Mutational analysis of a minibinder against the Lj965 prophage repressor

Target, the Lj965 prophage repressor of Lactobacillus pasteurii: MIDLSNKRNRERLIEYLLNFAFENGIGFIMVKVGLDDPSASYPDTRMMVINTNLSDPNELPFIIAHEIAHLMLKHSRLDFDSSPINGLRTDSNADRYALKMFLEYCKINDFCFDTWFKFAEVFCIPKRCYYLLENYFRMVG

Starting design, a 65-residue minibinder: NRVEELREELRELYEEMVELLKEYKSAMEEGDDEELEEVQEEFVEVLEEYFEIYSELKKELKKEQ

The two are predicted to dock like this:
């Protein structure tokens, strides 16, 4: 019932994330560029640019949360100067922050999960984050 | 060399994108919907060029492996 393959569920989560961004002074632009071209955050302007042209639209909420995380964590100009826009975006700190945003969404809405695997399936969490999610569920379980 | 040329082009495109985002914010504050649309269109053009140059850079770097 809450998985993101249901467009209404996906839209509710995106709305939550964009409201979170607004409350924290983060602006955004939605664009359609190349298929799966990376989204990006621009610290100098505190804006994110989200590419909605995705092979899997269910990934959009986590992509948004990841970009918000970069701006909340104020990732340094060094991270941007040494790589292309998204080359430094594999930073696990941003992924941890994005996961915490999803967990807070679950807390607010009384969504409970027995296993990290079920959480990851419902919210289309990228495989690169599975170790973070497994660690979190071990600590709270 | 070619790698340095591509890196410089990416830096210039990045700076252009930052300036367009500043213009976008100003247009939002003024409620100028026509300017918002124009700036977003220009931003998308620059972003697409950025990805094209980035793709070329990746190819050049693989030649050095």
């Amino acid at each position: 019932m809450i998985d993101l393959s249901n467009k209404r569920n996906r839209e509710r989560l995106i709305e939550y994330l964009l409201n979170f961004a607004f409350e924290n002074g983060i602006g955004f632009i939605m664009v359609k560029v190349g298929l799966d071209d990376p989204s990006a955050s621009y610290p100098d302007t505190r804006m994110m640019v989200i590419n909605t042209n995705l092979s899997d639209p269910n990934e959009l909420p986590f992509i948004i949360a990841h970009e918000i995380a970069h701006l909340m964590l104020k990732h340094s100009r060094l991270d941007f100067d040494s790589s292309p826009i998204n080359g430094l975006r594999t930073d696990s700190n941003a992924d941890r922050y994005a996961l915490k945003m999803f967990l807070e969404y679950c807390k607010i809405n009384d969504f409970c999960f027995d296993t990290w695997f079920k959480f990851a399936e419902v919210f289309c969490i990228p495989k690169r984050c599975y170790y973070l999610l497994e660690n979190y569920f071990r600590m709270v379980g | 060399n070619r790698v340095e040329e591509l890196r410089e082009e990416l830096r210039e495109l990045y700076e252009e994108m930052v300036e367009l985002l500043k213009e976008y914010k100003s247009a939002m504050e003024e409620g100028d919907d026509e300017e918002l649309e124009e700036v977003q269109e220009e931003f998308v053009e620059v972003l697409e060029e950025y990805f094209e140059i980035y793709s070329e850079l990746k190819k050049e770097l693989k030649k050095e492996q």

The binder lays two helices across target strands bearing Ile29, Val31, Tyr42, Met47 and Val49, and reaches the adjoining loops. This starting interface is largely nonpolar, with hydrogen bonds to the target backbone at Met30 and Thr45. All structures and binding effects described here come from computation, not experiment. Each variant is built on and compared with the current lead, initially the starting design.

Mutating tyrosine 24 to tryptophan, leucine 47 to phenylalanine and tyrosine 54 to phenylalanine is predicted to impair binding severely. In the lead, Tyr24 rests against target Ile29 and Met47, Leu47 meets target Val33, and Tyr54 has no stable partner. The variant cannot be placed reliably, so contacts cannot identify the cause.

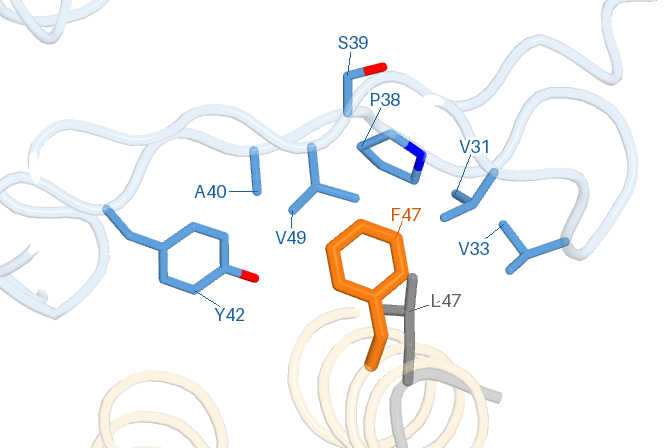
Leucine 47 to phenylalanine, with the old side chain gray, the new one orange and target residues, including Val33, Tyr42 and Val49, blue. Only one of the repeated predictions is pictured each time, with dashes for its possible hydrogen bonds; a bond that most other predictions lack is treated as absent in the text.

The variant with tyrosine 24 to methionine and glutamate 48 to lysine is predicted to bind more weakly. Met24 keeps target Ile29 but loses Met47, and Lys48 only grazes target Val33. Binder Phe43 and Tyr50 also lose packing. The tyrosine ring may bridge its patch better than a slender methionine.

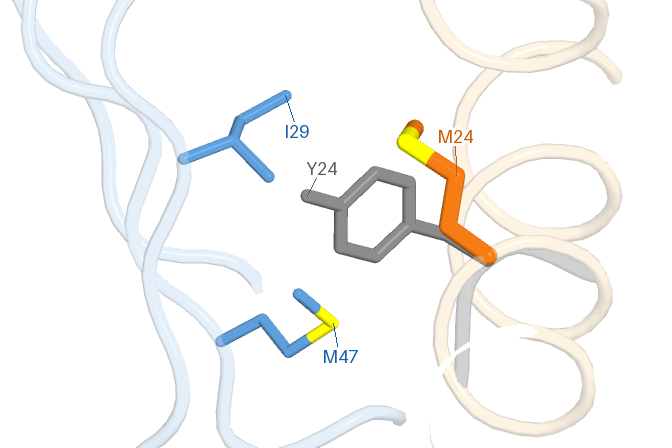
Tyrosine 24 to methionine, beside target Ile29 and Met47.

Changing lysine 25 to glutamine, glutamate 48 to valine and tyrosine 50 to tryptophan is predicted to improve binding, and this variant becomes the current lead. Gln25 preserves the hydrogen bond to the target's Thr45 backbone and the contact with Met47. Val48 brushes target Val33, while Trp50 exchanges target Ile85 for Pro84. These modest shifts do not clearly explain the gain.

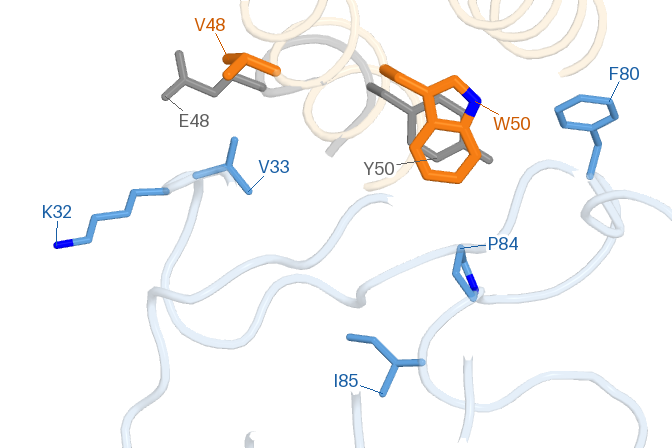
Tyrosine 50 to tryptophan and glutamate 48 to valine, with target Val33, Pro84 and Ile85.

Leucine 10 to methionine with phenylalanine 43 to tryptophan gives a far poorer predicted binder, with no dependable binding geometry. Binder Leu10 has no consistent contact in the lead, whereas Phe43 sits against target Tyr42 and Val49. The larger indole may not fit there, although its effect is not isolated.

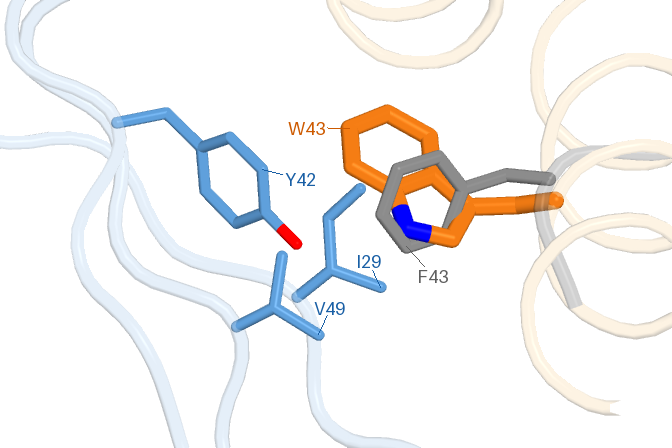
Phenylalanine 43 to tryptophan, overlaid on the earlier design's pose, with target Ile29, Tyr42 and Val49.

Valine 44 to tyrosine with phenylalanine 51 to lysine is predicted to be highly damaging. The lead's Val44 contacts target Val31, and its Phe51 lies against target Asp37 and Pro38. Crowding by the bulky tyrosine is plausible, but the variant's placement is too uncertain to confirm it.

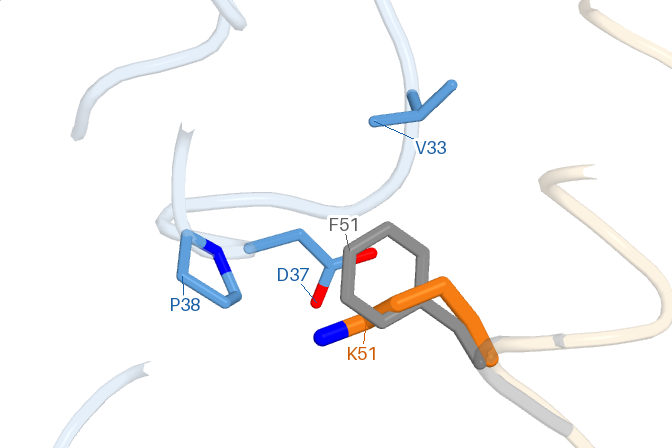
Phenylalanine 51 to lysine, overlaid on the earlier design's pose, with target Val33, Asp37 and Pro38.

The combination of methionine 17 to glutamate and phenylalanine 51 to asparagine comes out ahead in the prediction, and both mutations are kept. Where Met17 only skims target Tyr42, Glu17 lies against it, hydrogen-bonds to it and forms a salt bridge with target Arg77. Binder Arg7 and Leu10 now reach target Phe80, and binder Arg11 pairs with target Asp81. These gains appear to outweigh Asn51's fainter contact with target Asp37 and Pro38, and Trp50's loss of target Pro84.

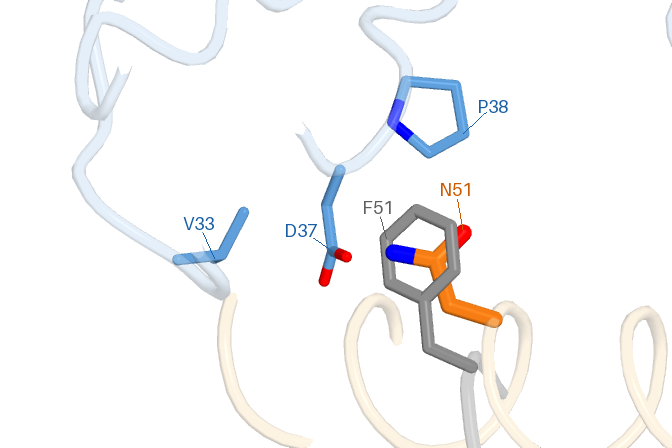
Phenylalanine 51 to asparagine, near target Val33, Asp37 and Pro38.

With glutamate 17 to glutamine, tyrosine 24 to tryptophan and tyrosine 54 to valine, the design is predicted to bind much more weakly. Neutral Gln17 retains target Tyr42 but loses the Arg77 salt bridge. Trp24 keeps the same partners, and Val54 moves from target Phe80 to Asp81. Binder Arg7, Leu10 and Arg11 lose their recently gained contacts. Lost charge pairing probably contributes.

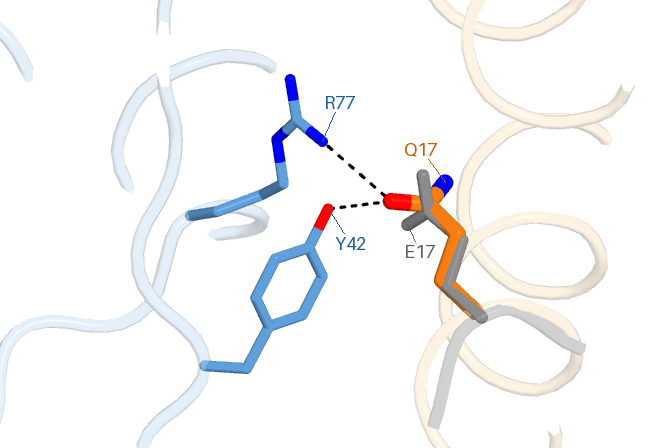
Glutamate 17 to glutamine, with target Tyr42 and Arg77.

Mutating leucine 21 to serine and asparagine 51 to leucine is predicted to impair binding greatly, and no reliable complex emerges. The lead's Leu21 nestles among target Tyr42, Thr45 and Met47, a space that small, polar serine would probably underfill. Binder Asn51 makes only marginal contacts, but its replacement may also matter.

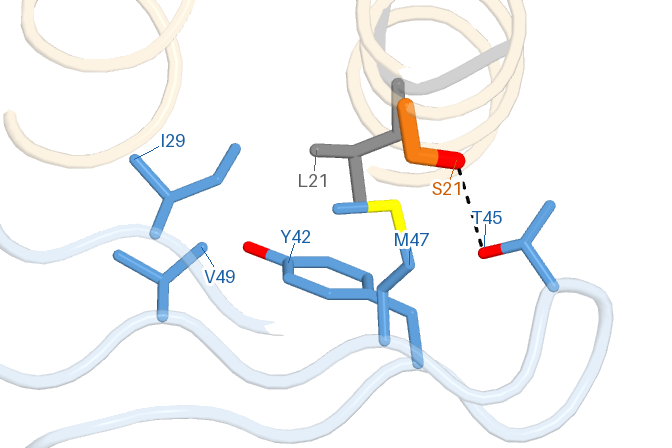
Leucine 21 to serine, among target Tyr42, Thr45 and Met47.

Arginine 7 to tryptophan, leucine 21 to serine and glutamine 40 to phenylalanine together yield a poorer predicted binder. Trp7 extends beyond target Phe80 to Leu78, Pro84, Gly87 and Leu88. Ser21 hydrogen-bonds to target Thr45 but loses Met47, and Phe40 cannot supply the hydrogen bond to the target's Met30 backbone. Binder Arg11 and Tyr14 lose their polar links to target Asp81 and Asp44. The added nonpolar contact apparently does not compensate.

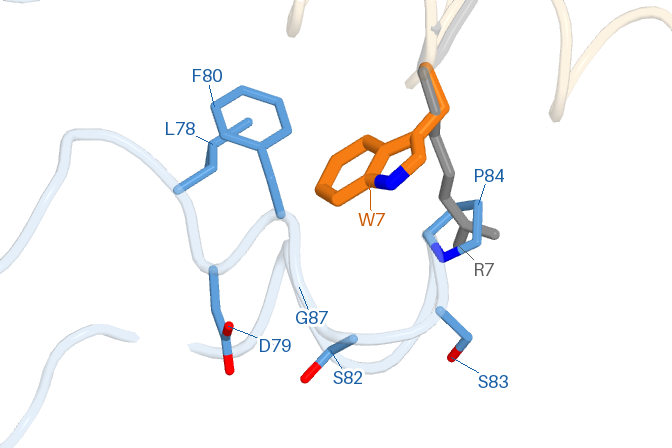
Arginine 7 to tryptophan, with the old binder overlaid on the new pose, near target Leu78, Phe80 and Pro84.

The variant carrying arginine 11 to methionine, leucine 47 to aspartate and tyrosine 54 to arginine comes out far behind in the prediction. The binder relocates, with Met11, Asp47 and Arg54 meeting target Phe117, Lys127 and Glu59, respectively. Losing Arg11's bridge to target Asp81 and Tyr54's contact with target Phe80 may disfavor the original arrangement, as may placing a charge near target Val33 and Val49.

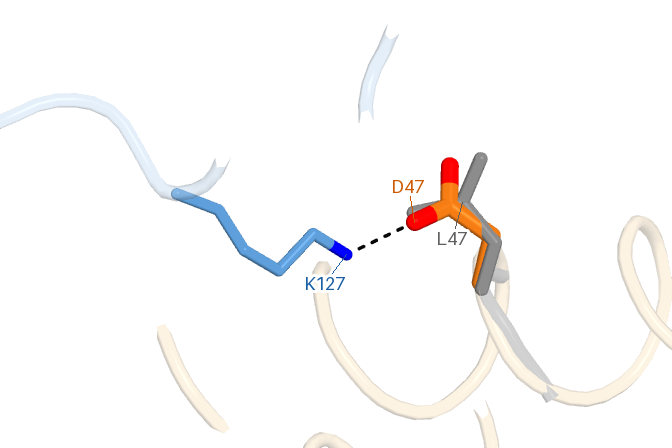
Leucine 47 to aspartate, with the old binder overlaid on the new pose, beside target Lys127.

After arginine 7 to lysine and lysine 22 to arginine, the design is predicted to bind more tightly and becomes the current lead. Both mutations conserve charge. Lys7 stays against target Phe80, and Arg22 lightly contacts target Asp44 as well as Thr45. The benefit may be indirect: binder Arg11 and Tyr14 gain packing with target Phe80 and Asp44, respectively, and binder Tyr54 hydrogen-bonds to target Asp79.

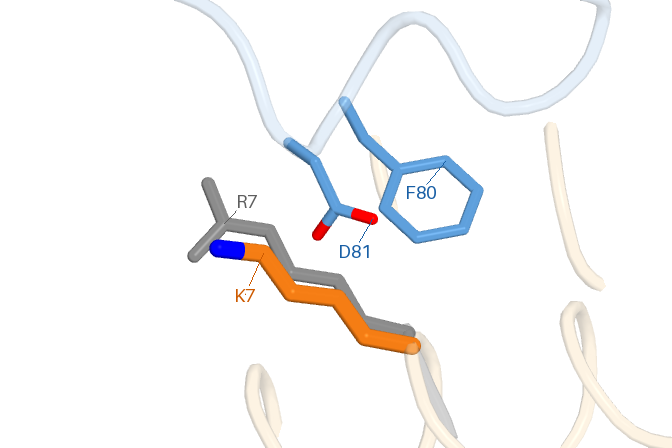
Arginine 7 to lysine, with target Phe80 and Asp81.

Changing arginine 11 to histidine, tyrosine 14 to methionine and glutamine 25 to tyrosine is predicted to be very damaging, leaving the binder's position unresolved. In the lead, these residues make polar bonds to target Asp81, Asp44 and the Thr45 backbone, respectively. Tyr14 also lies against target Tyr42, Arg77 and Leu78. Any of the mutations could be responsible.

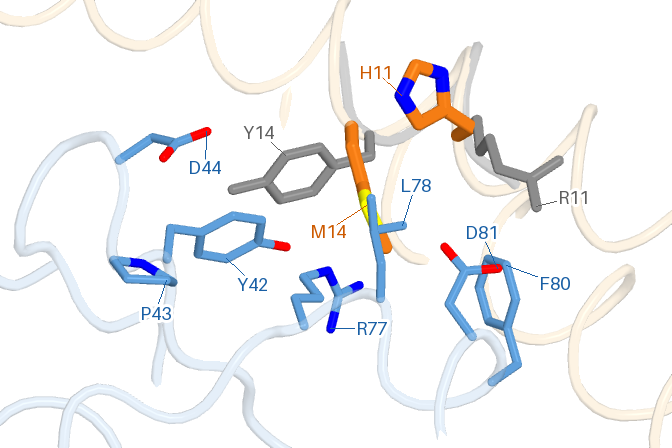
Tyrosine 14 to methionine and arginine 11 to histidine, overlaid on the earlier design's pose, with target Tyr42, Asp44, Phe80 and Asp81.

Arginine 11 to methionine with glutamine 40 to asparagine is predicted to impair binding. Met11 gives up target Phe80 and Asp81, and binder Tyr54 loses its bond to target Asp79. The shorter Asn40 loses target Val31 but still reaches Ile29 and the Met30 backbone, suggesting that binder position 11 accounts for more of the cost.

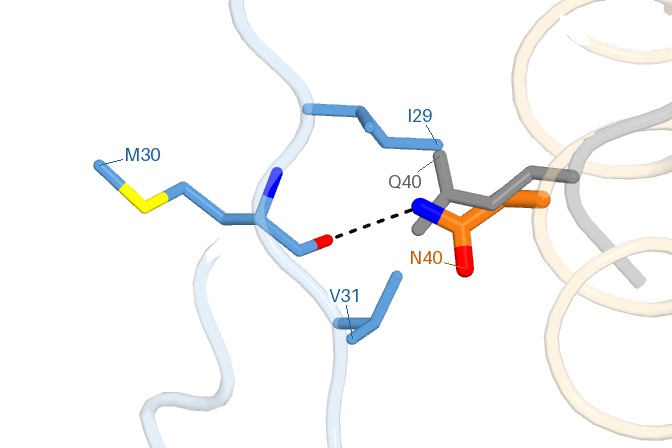
Glutamine 40 to asparagine, alongside target Ile29, Met30 and Val31.

The set of leucine 47 to phenylalanine, serine 55 to arginine and glutamate 64 to alanine is predicted to be tolerated, with binding about unchanged, and is not carried forward. Where leucine makes glancing contacts, Phe47 settles against target Val33, Ala40, Tyr42 and Val49. Arg55 gains a salt bridge to target Asp37, and binder position 64 remains unengaged. Binder Arg11 and Tyr54 lose their links to target Phe80 and Asp79, perhaps cancelling the gains.

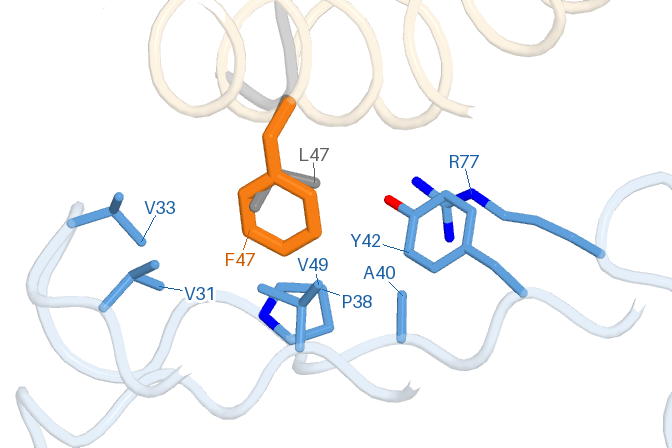
Leucine 47 to phenylalanine, among target Val33, Ala40, Tyr42 and Val49.

With tyrosine 24 to lysine and glutamate 35 to arginine, the variant comes out behind in the prediction. Binder position 35 has no lasting contact before or after. Lys24, like methionine earlier, keeps target Ile29 but loses Met47, and binder Leu21 and Gln25 lose interactions with target Thr45. This again suggests a preference for a ring at binder position 24.

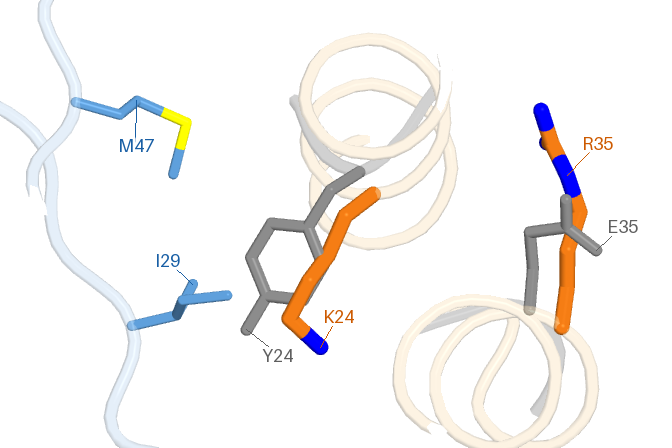
Tyrosine 24 to lysine and glutamate 35 to arginine, with target Ile29 and Met47.

The variant with glutamate 17 to lysine and glutamine 25 to glycine is predicted to bind far more weakly. Lys17 retains target Tyr42 but cannot pair with the positive Arg77, while Gly25 has no side chain to reach target Thr45 or Met47. Together with the Gln17 variant, this points to the value of negative charge at binder position 17, though neither isolates it.

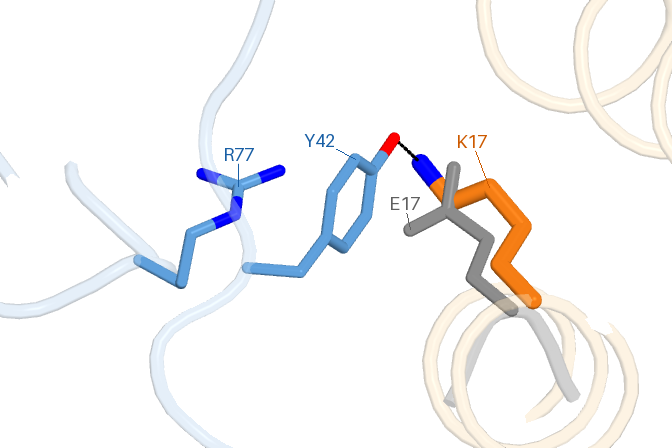
Glutamate 17 to lysine, with target Tyr42 and Arg77.

Tyrosine 14 to phenylalanine with leucine 47 to arginine produces a much poorer predicted binder. Lacking the hydroxyl, Phe14 loses target Asp44 while keeping its other partners. Arg47 replaces leucine's light contacts with hydrogen bonds to target Tyr42 and the Pro38 backbone, but brings positive charge close to target Arg77. Both the missing hydrogen bond and repulsion may contribute.

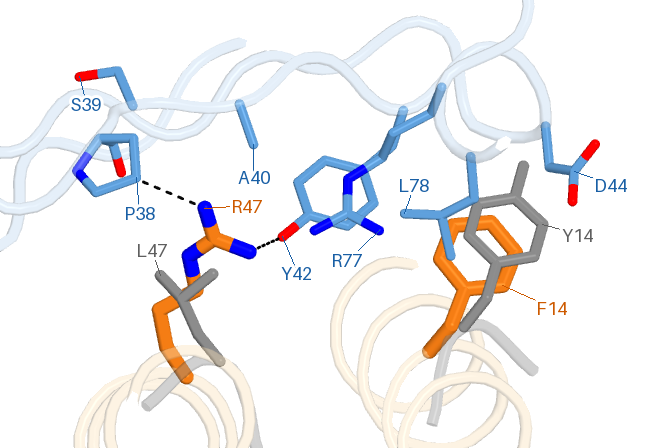
Tyrosine 14 to phenylalanine and leucine 47 to arginine, with target Pro38, Tyr42, Asp44 and Arg77.

The best design overall carries the mutations to Lys7, Glu17, Arg22, Gln25, Val48, Trp50 and Asn51. It is predicted to bind far more tightly than the starting design, with a confidently modelled interface.

Final sequence: NRVEELKEELRELYEEEVELLREYQSAMEEGDDEELEEVQEEFVEVLVEWNEIYSELKKELKKEQ

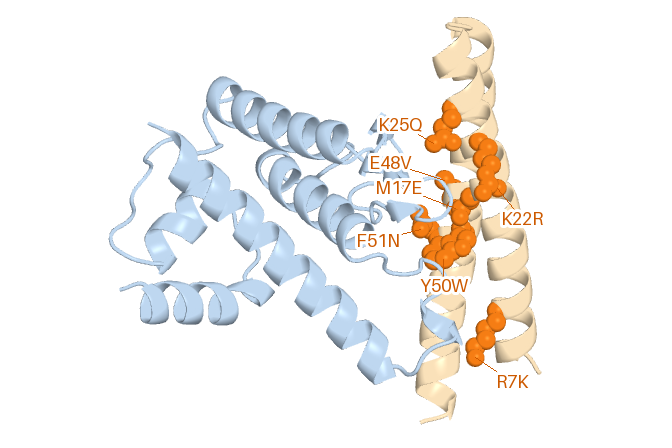
The final complex, with the target pale blue, the binder pale orange and side chains that differ from the start as orange spheres.

The predictions favor a binder that covers the target's strands with well-sized, largely nonpolar side chains: Leu21 and Phe43 around target Tyr42, Tyr24 across target Ile29 and Met47, and Val44 against target Val31 and Val33. Hydrogen-bonding side chains at binder positions 25 and 40, here glutamines, engage the target backbone. The predictions also favor matched polar groups, namely an acid at binder position 17 for target Arg77, arginine at 11 for target Asp81, and tyrosines at 14 and 54 for target Asp44 and Asp79. Binder Lys7, Leu10, Arg11 and Leu57 offer aliphatic surface to target Phe80.

Because every variant combines mutations, preferences at single positions remain inferences. With that limit, the predictions disfavor extra bulk at binder positions 24, 43 and 44, very small residues at 21 and 25, charge of either sign at 47, and removal of the ring at 24, the hydroxyl at 14 or the charges at 11 and 17. They favor new contacts that leave these packing and polar partnerships intact.